Side-chain variants of a minibinder against a bacterial XRE family regulator

A glutamine projecting from a target helix sat in the middle of this site, with residues from two binder helices gathered around it. Near it lay two threonines, an arginine and a loop carrying a lysine and a tyrosine. The target was a bacterial XRE family transcriptional regulator, and the binder was an 89-residue miniprotein that faced it with helices 3 and 4.

Target sequence: MAKCHISNTIRVLRFNHHEMTQQQLADLVGVTRQTIVAIENGKYSPSLELAFKISRVFNLGVEDIFSYTEEQEK

Starting binder sequence: PSYPELRRRAYRLLVELLRREGGDPRVRRVIRMVDEAGSDYDRMAAAFVAFLQFLDWREAAHEPAPEDNERLLDEIHGLFMAMLDILAQ

All structures and outcomes here came from computed predictions of the interface, and no affinity was measured. Each mutant was made from the current lead, initially the starting binder, and judged against it.

1. D74->L replaced an aspartate on binder helix 4 that formed a salt bridge with target R33 and a hydrogen bond with target Q34, the central glutamine. The mutation was predicted to be severely damaging, and the mutant could not be placed reliably on the target. Leucine is similar in shape but can make neither polar interaction, which probably explained the loss.

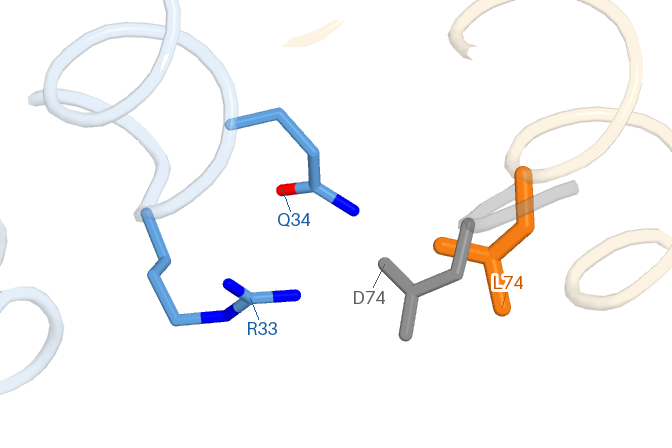
D74->L beside target R33 and Q34, with the old side chain in gray, the new one in orange and target residues in blue. These views use one predicted model apiece and draw its polar contacts as dashes; the text goes by what most predictions agree on, which may be fewer bonds.

2. L73->I altered the neighbouring position on helix 4, where leucine only grazed target Q34. This was predicted to be advantageous, and the mutant became the current lead. The isoleucine packed against Q34, so moving the branch closer to the backbone may have put hydrophobic bulk within better reach of the glutamine.

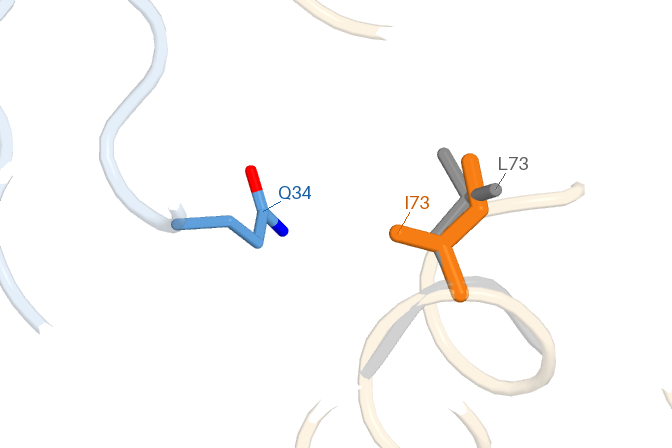
L73->I shown with target Q34.

3. N69->L changed a helix 4 asparagine that had no consistent contact with the target. It was predicted to be tolerated, with essentially no change, and the current lead kept its asparagine. Leucine found no lasting partner either, presumably because this position lay outside the contact surface.

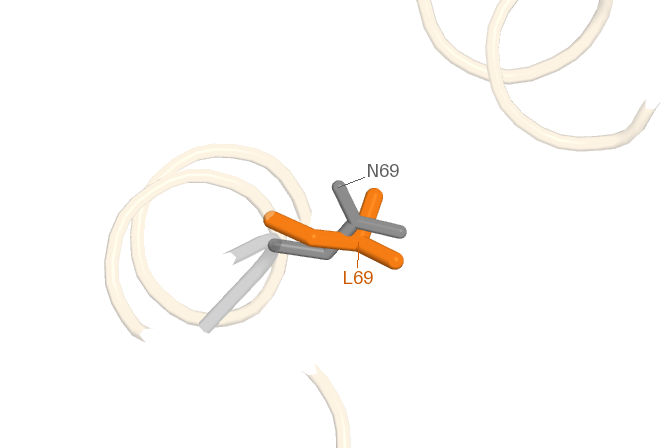
N69->L, with no target residue near enough to be drawn.

4. D85->G removed the helix 4 side chain that formed a salt bridge with target K43. The predicted effect was highly damaging, and no dependable binding mode emerged. Glycine offers no charge to the lysine and also tends to destabilize helices, so both effects may have contributed.

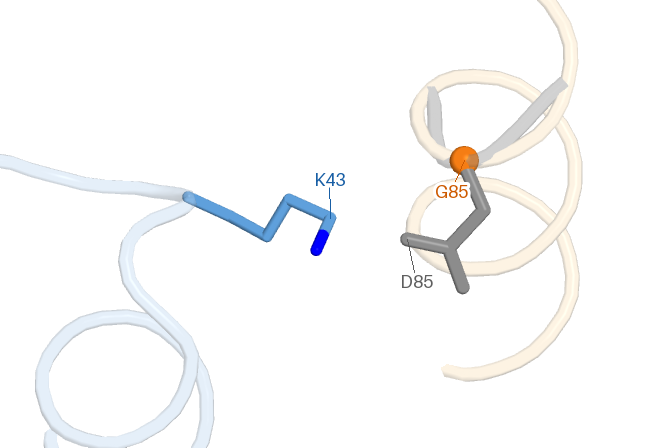
D85->G laid onto the earlier design's pose, with target K43.

5. M81->W exchanged a helix 4 methionine that lay against target N41 and K43. Tryptophan was predicted to be severely damaging, leaving the arrangement of the complex uncertain. Methionine is slender and can bend to follow a surface, whereas the broad, rigid indole probably could not fit the same space.

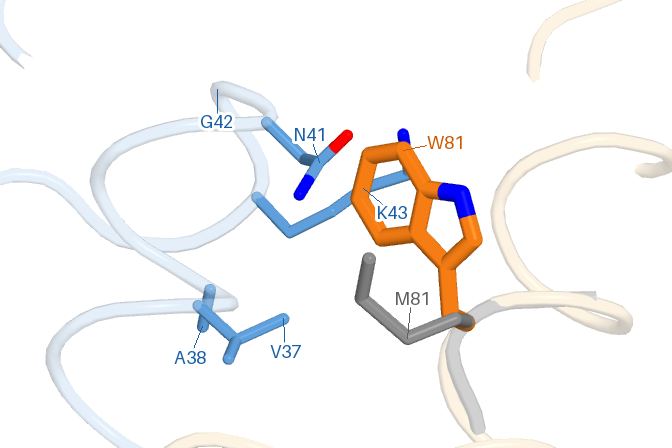
M81->W overlaid on the earlier pose, among target V37, A38, N41, G42 and K43.

6. L55->F put an aromatic ring on helix 3, in place of a leucine that packed against target Q34. This mutation was predicted to be strongly damaging. The modelled complex was too uncertain to assign new contacts, but a larger, flatter side chain may have crowded the glutamine.

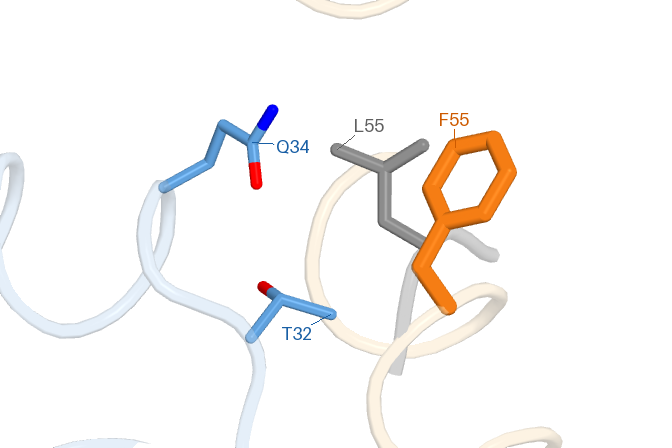
L55->F next to target T32 and Q34.

7. L52->P replaced a helix 3 leucine that touched both Q34 and Y44 of the target. Proline was predicted to be very damaging, and the binder had no well-defined position. It lacks the backbone amide hydrogen that a helix uses for hydrogen bonding, so it likely distorted helix 3 as well as removing the leucine's packing.

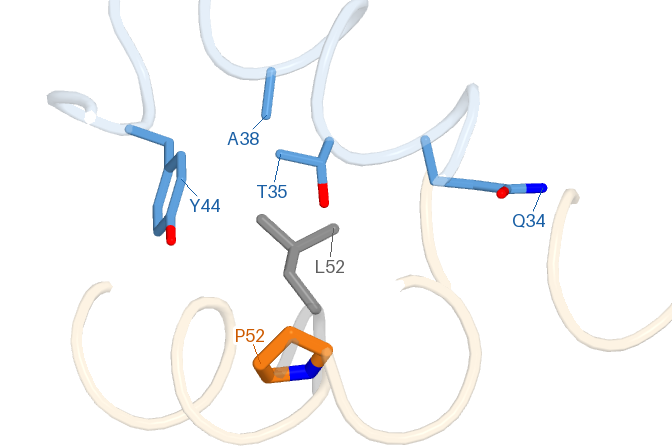
L52->P placed on the earlier pose, with target Q34, T35, A38 and Y44.

8. E59->K reversed the charge of a helix 3 glutamate that rested against target T32. The reversal was predicted to be advantageous, and K59 joined I73 in the current lead. The lysine kept the T32 contact, formed a salt bridge with target D27, packed against target V31 and donated a hydrogen bond to its backbone. An acidic side chain and a backbone carbonyl both suit an ammonium group, which plausibly accounted for the gain.

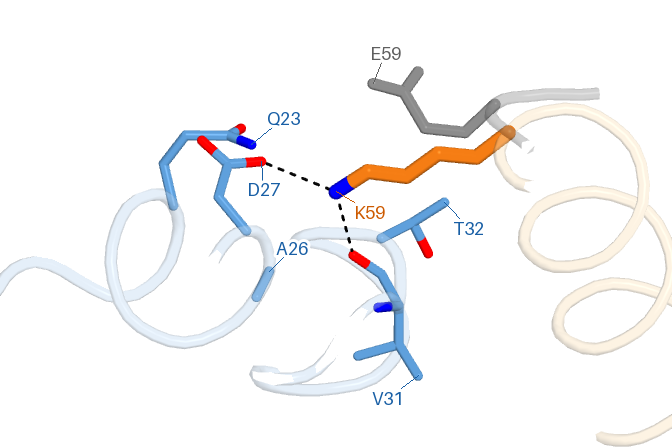
E59->K with target Q23, A26, D27, V31 and T32.

9. D56->L changed a helix 3 aspartate that packed against target V31 and hydrogen-bonded to the backbone of target T32 and the side chains of T32 and T35. It was predicted to be severely damaging, with no trustworthy model of the complex. The backbone amide and two hydroxyls appeared to form a small cradle for a carboxylate, and leucine could satisfy none of them.

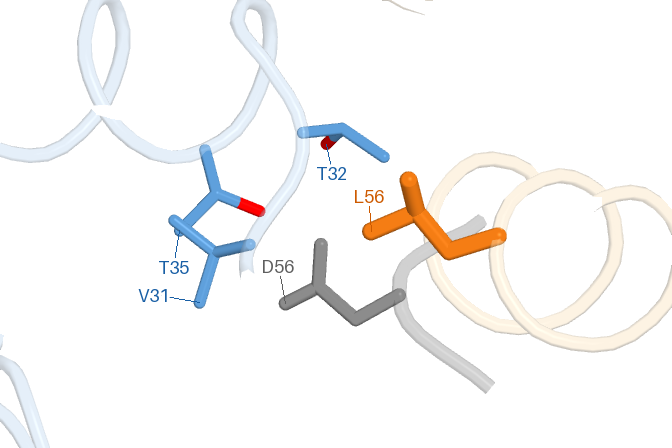
D56->L superimposed on the earlier pose, beside target V31, T32 and T35.

10. D56->Y put tyrosine in place of the same aspartate, the partner of target V31, T32 and T35. This too was predicted to be highly damaging, and its contacts could not be established. Tyrosine can form hydrogen bonds, but its hydroxyl sits at the far end of a large ring and would probably overshoot the threonines.

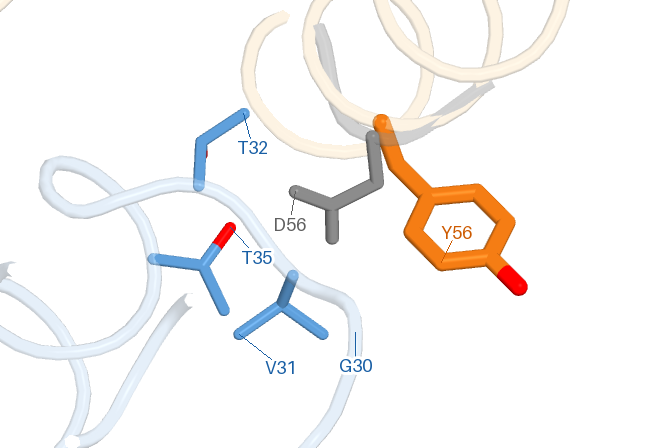
D56->Y on the earlier pose, with target G30, V31, T32 and T35.

11. M81->R introduced a charge on helix 4 where methionine packed against target N41 and K43. Arginine was predicted to be strongly damaging and gave no settled orientation on the target. Although flexible, it would bring a bulky positive group close to the lysine. Together with the tryptophan result, this suggested a preference for a slim, nonpolar side chain.

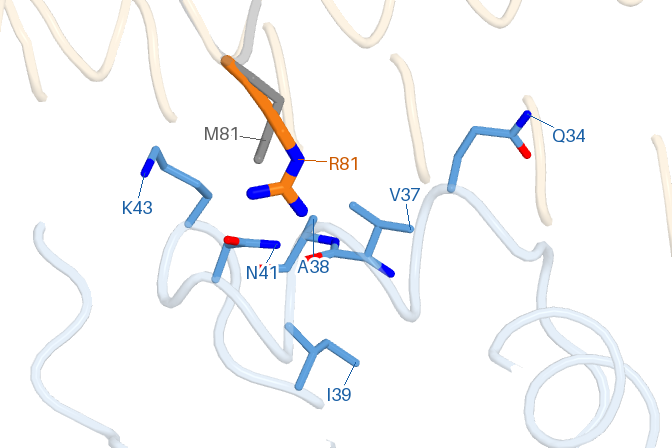
M81->R laid over the earlier pose, with target Q34, V37, A38, I39, N41 and K43.

12. D56->R reversed the charge of the helix 3 aspartate held by target T32 and T35. The prediction was again severely damaging, without a reliable bound structure. Arginine is long and donates hydrogen bonds, whereas all three replacements were consistent with a need for a short acceptor.

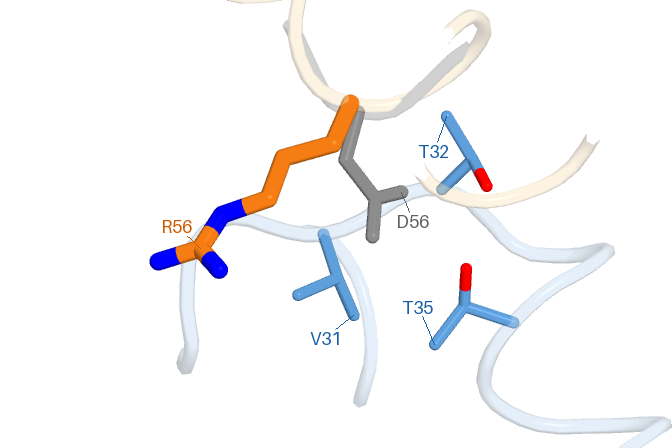
D56->R set on the earlier pose, near target V31, T32 and T35.

13. L52->K placed lysine at the helix 3 position that packed against target Q34 and Y44. It was predicted to be very damaging, and the binder's placement was unresolved. Lysine, unlike proline, is comfortable in a helix, so the likelier cost here was losing the leucine's fit and partly burying a charge.

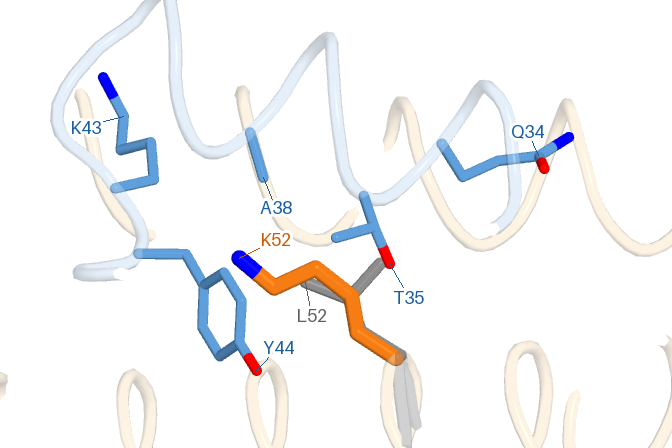
L52->K overlaid on the earlier pose, with target Q34, T35, A38, K43 and Y44.

14. D85->A trimmed the helix 4 aspartate paired with target K43 to a methyl group. Alanine was predicted to be damaging, and it made no persistent contact with the target. Because alanine favors helices, this pointed to the salt bridge itself as useful. The larger penalty for glycine, on an earlier lead, may have reflected added backbone flexibility.

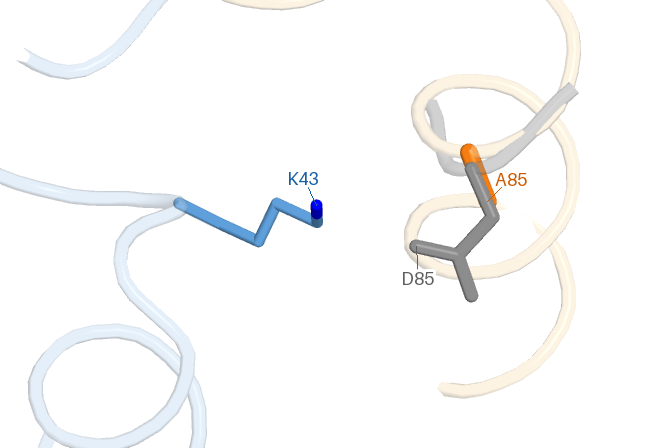
D85->A shown with target K43.

15. V49->A shortened a helix 3 valine that packed against target Y44. The mutation was predicted to be advantageous and was carried into the current lead alongside K59 and I73. Alanine still packed against Y44, so the contacts alone did not explain the gain. Its greater helix propensity, or an easier fit against the ring, might have been responsible.

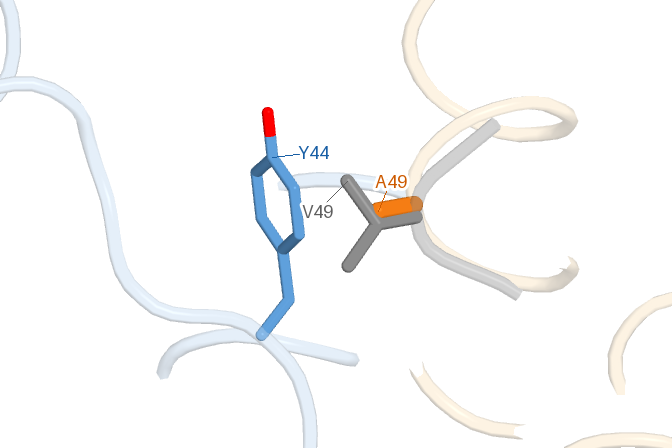
V49->A beside target Y44.

16. L55->V shortened the helix 3 leucine that, in the current lead, touched both T32 and Q34 of the target. Valine was predicted to be strongly damaging. It kept the T32 contact but no longer reached Q34, and binder K59 lost its packing against target V31. Since phenylalanine had also fared badly, the position seemed to depend on leucine's particular length and shape.

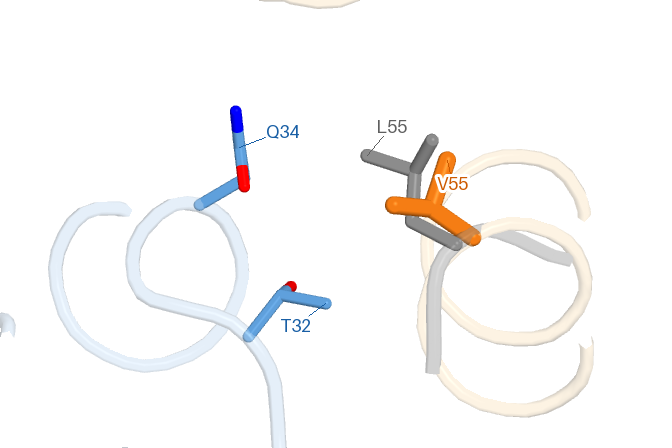
L55->V with target T32 and Q34.

17. E70->L replaced a helix 4 glutamate that formed a salt bridge with target R33. The change was predicted to be damaging, and the current lead kept its glutamate. Leucine made no sustained contact with the target, suggesting that this charge pair contributed even with binder D74 available to the same arginine.

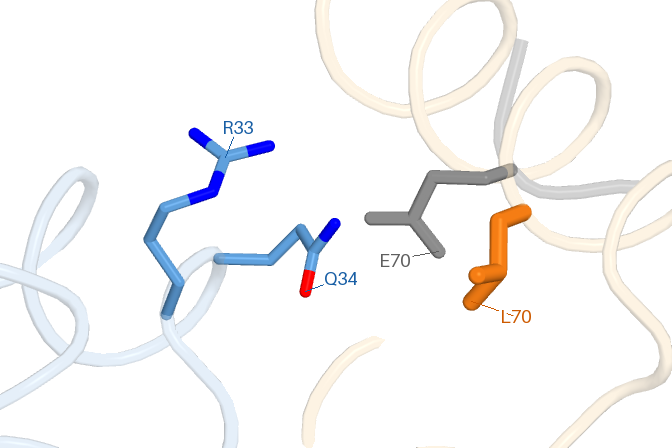
E70->L near target R33 and Q34.

The best design of the series was mutant 15, which carried V49->A/E59->K/L73->I. Together these mutations were predicted to be strongly advantageous relative to the starting binder, and the interface was modelled with confidence.

Final binder sequence: PSYPELRRRAYRLLVELLRREGGDPRVRRVIRMVDEAGSDYDRMAAAFAAFLQFLDWRKAAHEPAPEDNERLIDEIHGLFMAMLDILAQ

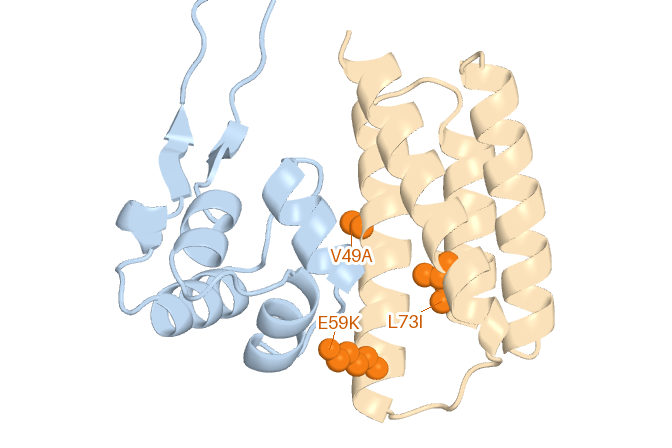
The whole final complex, with the target in pale blue, the binder in pale orange and the side chains that differ from the start as orange spheres.

Across the series, the predictions favored a binder that enclosed target Q34 with closely fitted side chains. Binder L52, L55 and I73 supplied aliphatic packing, while binder D74 hydrogen-bonded to the glutamine. Toward the target's lysine and tyrosine loop, alanine was preferred to valine at binder position 49, against target Y44, and methionine was the best residue tried at position 81, against target N41 and K43. Binder H77 hydrogen-bonded to the backbone of target Q34, and binder F48 and L84 packed against target K43, but these three were never varied.

Around that core, the predictions favored complementary polar groups. These were a short aspartate at binder position 56 for target T32 and T35, a lysine at 59 for target D27 and the V31 backbone, acids at 70 and 74 for target R33, and an aspartate at 85 for target K43. The changes to avoid, on this computed evidence, were removing any of those acids, putting a positive charge at 52 or 81, placing a large ring at 55 or 81, shortening the leucine at 55, and introducing proline or glycine at helical contact positions.